# Side-chain replacements in a minibinder against a bacterial histidine kinase

A helical phenylalanine is the lone aromatic residue at the site studied on this bacterial histidine kinase. The binder is an 87-residue helical miniprotein.

Target sequence: MTSDIKPIFDTLADEESAIDWNRLLVEILTVFDCSTGTIHTLDRESQLLHLKAYQSIPEFLLPKMTVIPIGKGMAGIAAERKQPVQICNLQTDEQGVAKPSAKETKVKGSITVPFMLNGRLYGTLGIAKSVSYKFTSKEEEILMEIGEAISRKIVS

Starting binder: MDKEEKEKLLEELFEEQFEEAKKELKEYLEKAKDMPEKEKEGVFIFVLQDLISFELDYSDYSEDGELYDKLIDKRIDEFEELWKENQ

Predicted structure:
Amino acid sequence: MTSDIKPIFDTLADEESAIDWNRLLVEILTVFDCSTGTIHTLDRESQLLHLKAYQSIPEFLLPKMTVIPIGKGMAGIAAERKQPVQICNLQTDEQGVAKPSAKETKVKGSITVPFMLNGRLYGTLGIAKSVSYKFTSKEEEILMEIGEAISRKIVS
Amino acid sequence: MDKEEKEKLLEELFEEQFEEAKKELKEYLEKAKDMPEKEKEGVFIFVLQDLISFELDYSDYSEDGELYDKLIDKRIDEFEELWKENQ
Repeated sequence: MTSDIKPIFDTLADEESAIDWNRLLVEILTVFDCSTGTIHTLDRESQLLHLKAYQSIPEFLLPKMTVIPIGKGMAGIAAERKQPVQICNLQTDEQGVAKPSAKETKVKGSITVPFMLNGRLYGTLGIAKSVSYKFTSKEEEILMEIGEAISRKIVS
Repeated sequence: MDKEEKEKLLEELFEEQFEEAKKELKEYLEKAKDMPEKEKEGVFIFVLQDLISFELDYSDYSEDGELYDKLIDKRIDEFEELWKENQ
């Protein structure tokens, strides 16, 4: 069964609703067949990422991810690079382009994307699978589009 | 610092980070032993992400990304073994 991404975009386009962060995360996880995820939003004054939603993460770990500096961890790296990052291709060349590696088929799939609008960062989305997986360029594009829609909702 | 010295420093920092990550993984999996499988997987993913996102300036290894990949791949294999031992 193919999950439809349109409802996520329709919900984010609704000017009358506030973001239900937990429900949004669950919907994204369902569409991408992922089991674990986080959403962080950027506090512009402190430049820190604050946790807004999570799934399948024990509560004893939450203090370690409630506030994340830019540059730290998957979320911080995605925020710093302003580009998608996957656990299997964190290294980049001198131009910042991700280098493929042999581990692409060994690790459980994990990707983090920044929420970007007009060159500005608004947060991050991290999602992960329980199986080995590399997210495709199309999946990265769709995730970045979701992040842009989230950013537009934040600023509205 | 020349490239050889930087590589030795990287390996030492990686080893230190890896030993701490193994300790954390064992502790967290014990805390999560009666939790749903998805939360145990969340523990594993979190620790692995923390290890792999280790903040060294890897631009100095751009020509020698093979070293970095080997260090990571070896540690990933050990992490997977620890995960299996706690199933």

All structures and outcomes here are computed, and none has been checked by experiment. Each candidate is compared with its parent, the best design so far. Replacements are always in the binder.

Initially, binder helix 1 covers the target's Phe60, helix 2 reaches Pro58, Ile87 and Ser110, and helix 3 meets Lys103.

## 1. Val43Ile, Phe44Val, Glu55Asp

Val43 in helix 2 rests against target Pro58, Phe44 has no stable contact, and loop residue Glu55 grazes Lys72. The new complex is likely looser than the parent's. Ile43 adds Phe60 and Leu61, Val44 brushes Lys106, Asp55 loses contact, and the binder shifts. No single replacement can be blamed.

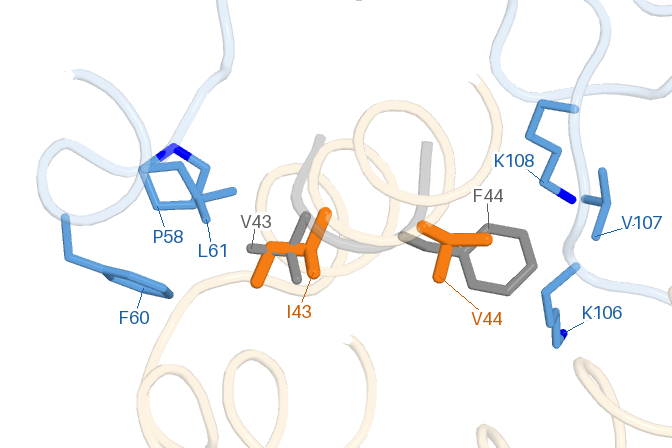
Val43Ile and Phe44Val (old side chains gray, new orange) with target residues in blue, including Pro58, Phe60 and Lys106. Throughout, dashed lines are the polar contacts of just the one model drawn; the text counts only contacts that most of the models share.

## 2. Asp77Glu

Asp77 in helix 3 has no steady target partner. The predicted hold is neither tighter nor looser. The binder moves and the longer glutamate reaches target Lys103, apparently to little benefit.

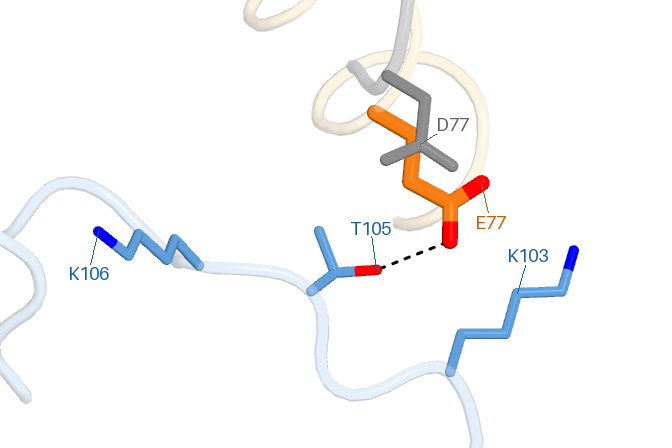
Asp77Glu with target Lys103, Thr105 and Lys106.

## 3. Asp50Asn

Asp50 in helix 2 makes no lasting target contact. We expect this variant to bind more weakly than the parent. Asn50 is equally unengaged, though the binder shifts toward target Phe60 and Lys106. Losing a negative charge beside a lysine-rich surface may be the cost.

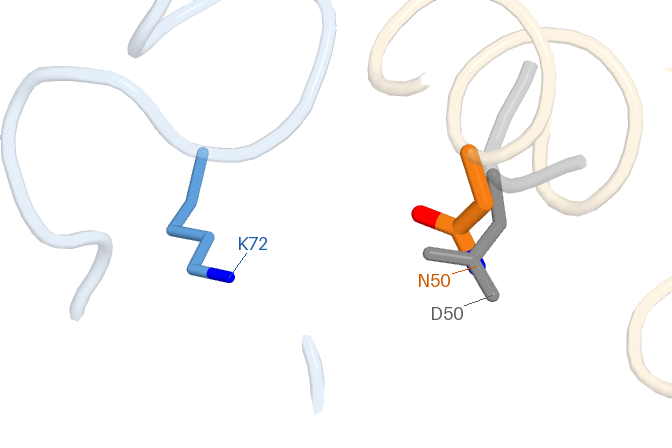
Asp50Asn with target Lys72.

## 4. Ile72Gln

Ile72 in helix 3 does not engage the target. With glutamine there, the binder is predicted to grip about as tightly as the parent. Despite a change in pose, Gln72 also finds no partner, which may explain the tolerance.

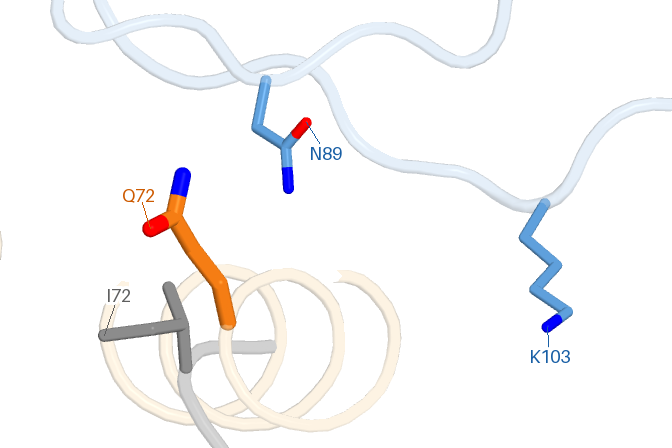
Ile72Gln with target Asn89 and Lys103.

## 5. Phe44Trp

Phe44 in helix 2 lacks a stable target contact. The complex bearing Phe44Trp is likely looser than the parent's. Trp44 leans on target Lys108, and the repositioned binder gains contacts with Thr36, Met74 and Lys106. These gains leave the decline unexplained.

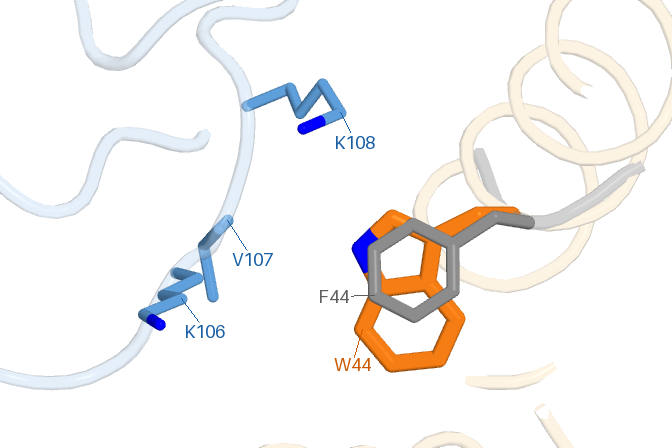
Phe44Trp with target Lys106, Val107 and Lys108.

## 6. Ile45Arg

Ile45 in helix 2 has no persistent partner in this parent. The modelled hold becomes looser. Arg45 hydrogen-bonds to the target's Lys106 backbone and touches Val131 and Ser132, while binder Tyr28 loses Lys64. A long, positive side chain may fit poorly among the nearby lysines.

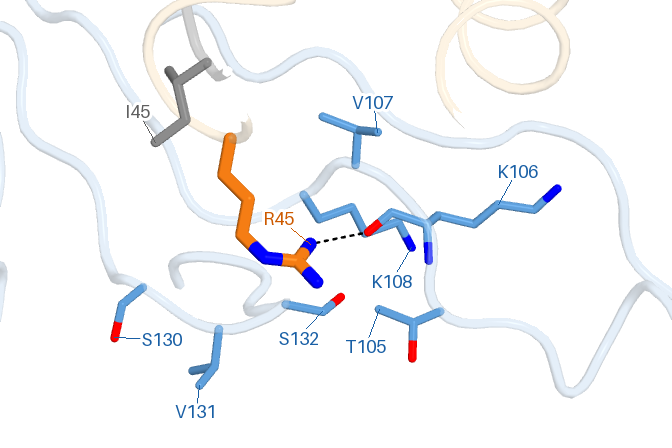
Ile45Arg with target residues including Lys106, Lys108, Val131 and Ser132.

## 7. Glu16Lys, Met35Val, Gln49Glu

Glu16 in helix 1 has no target contact, and loop residue Met35 lies against target Pro58. Gln49 in helix 2 touches Ile87 and hydrogen-bonds to Ser110. Expected binding is weaker than the parent's. Glu49 keeps both partners and adds Met74, Lys16 stays unengaged, and the shorter Val35 only skims Pro58. Reduced proline coverage or the charge reversal could be responsible.

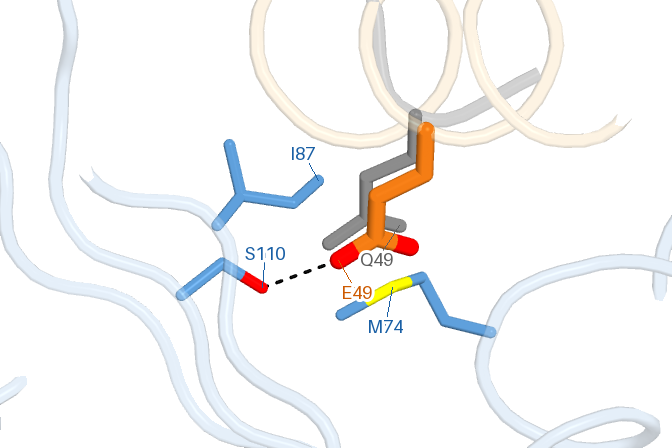
Gln49Glu with target Met74, Ile87 and Ser110.

## 8. Gln49Glu

Gln49, the partner of target Ile87 and Ser110, is now replaced alone. The binder is predicted to grip more tightly, and this candidate becomes the parent. Glu49 again adds Met74, and the pose adjusts so that binder Ser53 meets Met74, Ile76 meets Asn89, and Glu80 meets Lys106. A carboxylate may accept the serine's hydrogen bond better than an amide. Candidate 7's decline thus points to Glu16Lys, Met35Val or both.

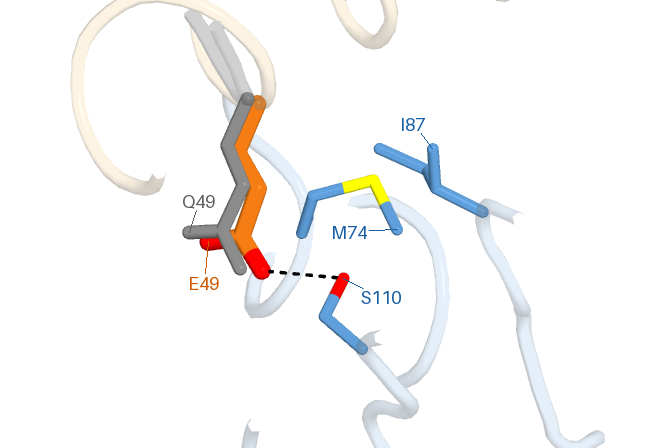
Gln49Glu with target Met74, Ile87 and Ser110.

## 9. Glu49Arg, Asp57Glu, Glu80Leu

Glu49 contacts target Met74, Ile87 and Ser110, and loop residue Asp57 sits near the target's like-charged Glu80. The binder's own Glu80, in helix 3, touches Lys106 and Val107. The resulting complex is likely looser. Arg49 keeps its partners and adds a hydrogen bond to Thr112, Glu57 meets Ile77, and Leu80 retains only Lys106. Removing two acids may hurt against this basic site.

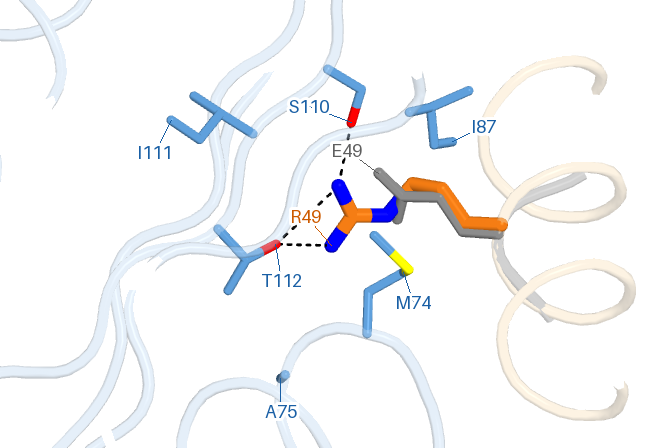
Glu49Arg with target residues including Met74, Ile87, Ser110 and Thr112.

## 10. Ser59Ala

Loop residue Ser59 only brushes target Arg81. The computed hold is essentially unchanged. Ala59 gives up that marginal contact, while binder Asp77 gains a salt bridge to Lys106 and Ile76 loses Val107. The hydroxyl seems dispensable.

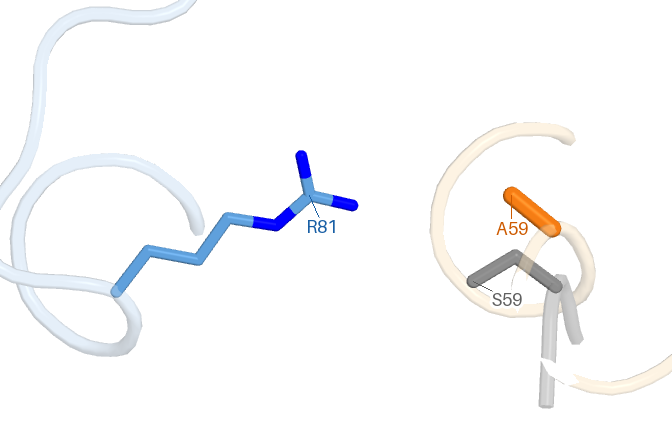
Ser59Ala with target Arg81.

## 11. Tyr28Trp, Ile45Trp, Ile76Thr

Tyr28 in helix 1 covers target Phe60, Leu61 and Lys64, hydrogen-bonding to the lysine. Ile45 now touches Lys108 and Ala128, and Ile76 in helix 3 touches Asn89 and Val107. We expect much weaker binding than the parent's. Trp28 keeps only Phe60, Trp45 keeps only Lys108, and Thr76 merely grazes Lys106. The bulky indoles may force the accompanying shift in pose, though no replacement is isolated.

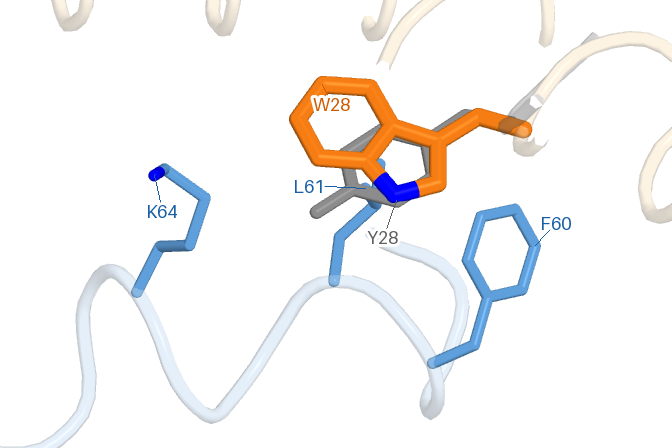
Tyr28Trp with target Phe60, Leu61 and Lys64, the old binder overlaid on the new pose.

## 12. Lys38Asp, Ile52Leu, Leu56Pro

In helix 2, Lys38 skims target Ser35, Thr36 and Ser56, and Ile52 meets Ile87. Loop residue Leu56 rests on Ile77. The modelled grip is far looser than the parent's. Leu52 retains Ile87, but Asp38 and Pro56 lose their partners and the binder moves. Proline may both remove a hydrophobic contact and distort the loop.

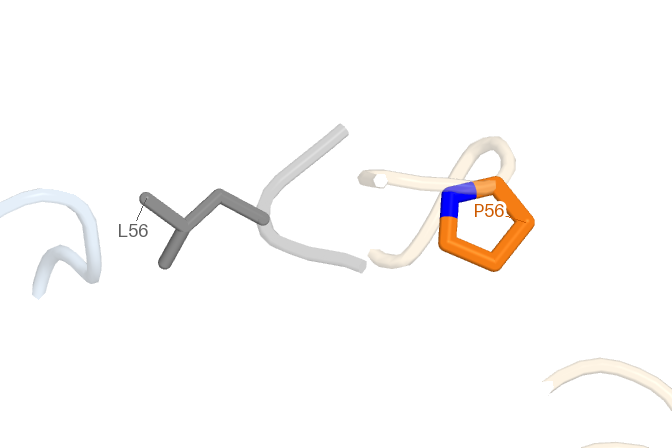
Leu56Pro, the old binder overlaid on the new pose, with no target residue near enough to draw.

## 13. Glu41Asp

Glu41 in helix 2 lies against target Lys108 and Ser130. The complex bearing Glu41Asp is likely much looser. Asp41 keeps Ser130 and forms a salt bridge with Lys108, while binder Ile76 trades Asn89 for Lys103. Aspartate's shorter reach and lower helix propensity may matter, but the contacts do not explain so large a loss.

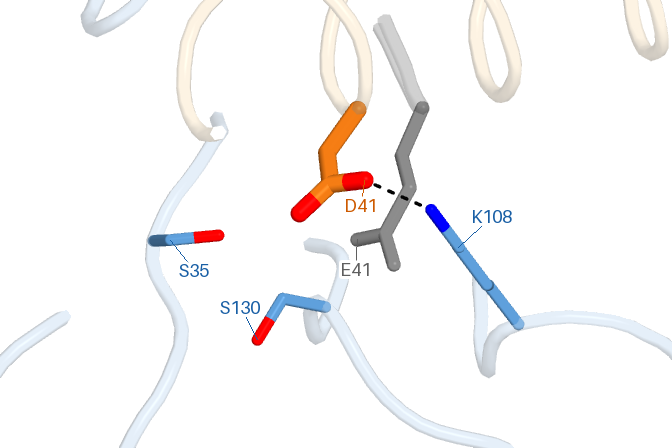
Glu41Asp with target Ser35, Lys108 and Ser130.

## 14. Tyr28Asp, Glu39Gln, Leu48Gln

Tyr28 spans target Phe60, Leu61 and Lys64. In helix 2, Glu39 touches Ser56 and Pro58, and Leu48 just reaches Ile87 and Val107. The predicted hold is tighter, making this the new parent.

Asp28 keeps Phe60 and forms a salt bridge with Lys64, as does binder Glu24 in the shifted pose. Gln39 keeps its partners, and Gln48 rests on Val107 and hydrogen-bonds to the Lys108 backbone. These polar pairings plausibly outweigh the contacts lost, although credit cannot be divided among the replacements.

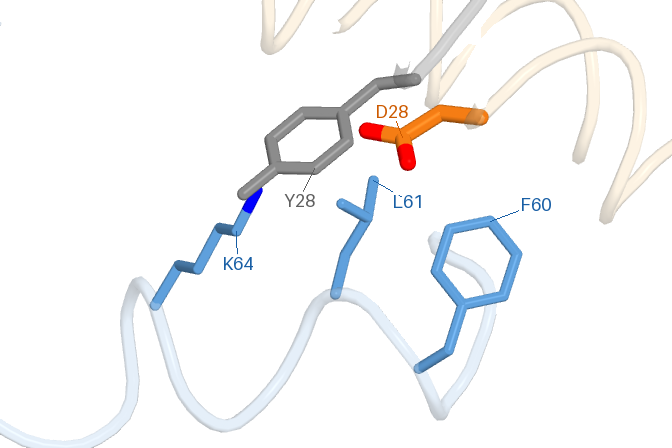
Tyr28Asp with target Phe60, Leu61 and Lys64.

## 15. Ile45His

Ile45 sits against target Lys108 and Ala128. Binding is expected to be far weaker than the parent's. His45 keeps both contacts and adds a hydrogen bond to the Lys129 backbone. As with arginine and tryptophan, the position may suit a compact aliphatic group better than a larger or more polar one.

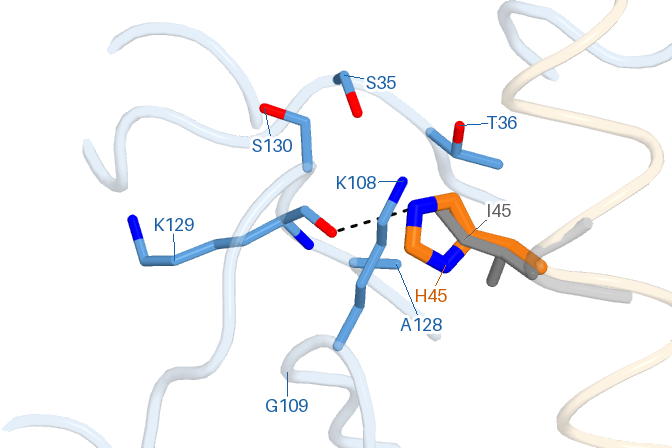
Ile45His with target residues including Lys108, Ala128 and Lys129.

## 16. Glu66Lys

Glu66 in helix 3 lightly touches target Lys99. After the replacement, the binder is predicted to grip more loosely. Lys66 makes no stable contact, and binder Ile52 loses Lys103. Repulsion from Lys99 is a plausible cause.

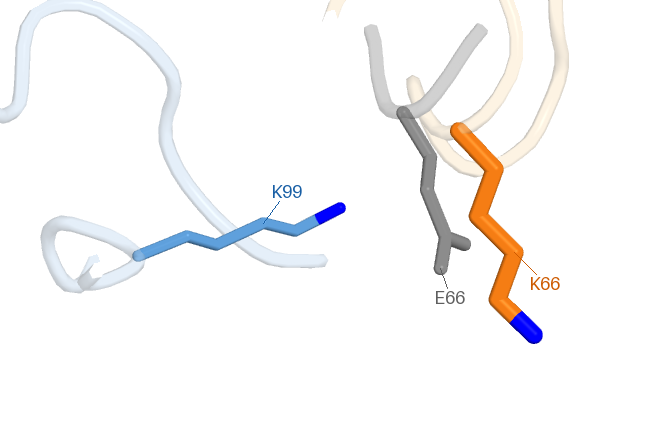
Glu66Lys with target Lys99.

## 17. Phe46Tyr, Ile52Ala, Trp83Phe

Phe46 in helix 2 nestles against target Leu61, Lys64 and Met65. Ile52 touches Ile87, Lys103 and Val107, with a backbone hydrogen bond to Gln91, while Trp83 in helix 3 has no target partner. This complex is likely far looser than the parent's. Tyr46 keeps its contacts and Phe83 makes none, but Ala52 retains only Ile87, and binder Asp69 loses its Lys103 salt bridge. Lost packing at position 52 is one possible cause.

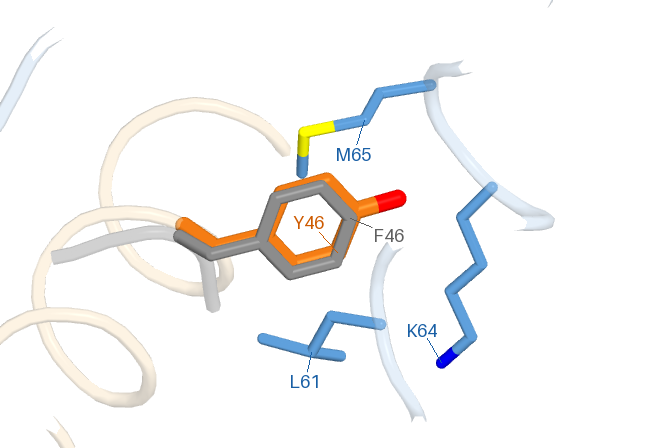
Phe46Tyr with target Leu61, Lys64 and Met65.

## 18. Phe46Tyr, Asp69Gln, Glu80Lys

Phe46 contacts target Leu61, Lys64 and Met65. In helix 3, Asp69 touches Gln91 and pairs with Lys103, and Glu80 pairs with Lys108. The modelled hold is much looser. Both salt bridges disappear: Gln69 only brushes Leu90 and Gln91, and Lys80 hydrogen-bonds to the Lys106 backbone. Lost charge pairing probably contributes. Tyr46 again keeps its contacts, but its hydroxyl could be costly here and in candidate 17.

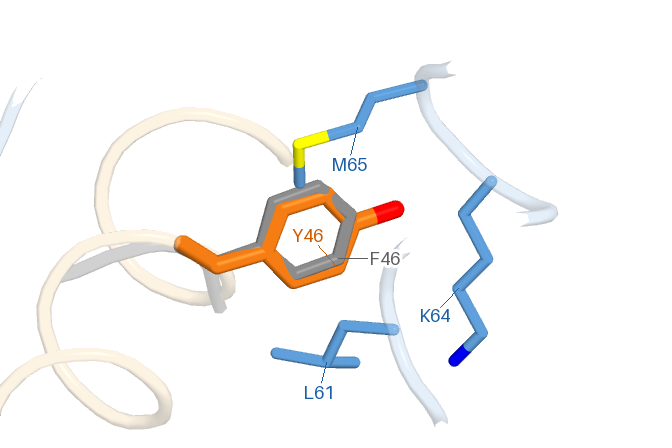
Phe46Tyr with target Leu61, Lys64 and Met65.

## Final design and target preferences

Candidate 14 is the best overall, carrying Tyr28Asp, Glu39Gln, Leu48Gln and Gln49Glu. It is predicted to bind far better than the starting design, with a confidently modelled interface.

Final binder: MDKEEKEKLLEELFEEQFEEAKKELKEDLEKAKDMPEKQKEGVFIFVQEDLISFELDYSDYSEDGELYDKLIDKRIDEFEELWKENQ

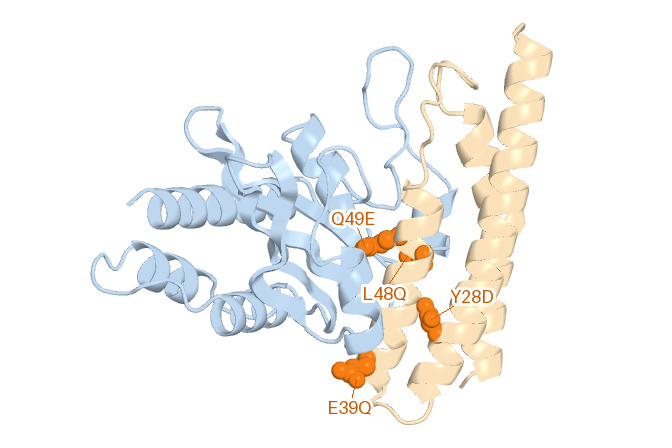
The final complex, with the target pale blue, the binder pale orange, and side chains that differ from the start as orange spheres.

The predictions favor hydrophobic coverage bordered by acids. Binder Met35, Val43 and Phe46 cover the target's Pro58, Phe60, Leu61 and Met65 patch, Ile45 meets Ala128, and Ile52 spans Ile87 and Val107. Acids at binder positions 24 and 28 pair with Lys64, at 69 with Lys103, and at 80 with Lys108. Glutamate at 49, hydrogen-bonded to Ser110, is the only improvement shown in isolation, and the favored design also has Gln48 bonding to the Lys108 backbone.

The models disfavor removing the acids at binder positions 50 and 66, shortening Glu41, enlarging Phe44, and placing larger or polar groups at 45. Tyrosine at 46, alanine at 52 and proline at 56 are suspect, but appear only in combinations. An added hydrogen bond or salt bridge is not, by itself, a reliable sign of tighter predicted binding.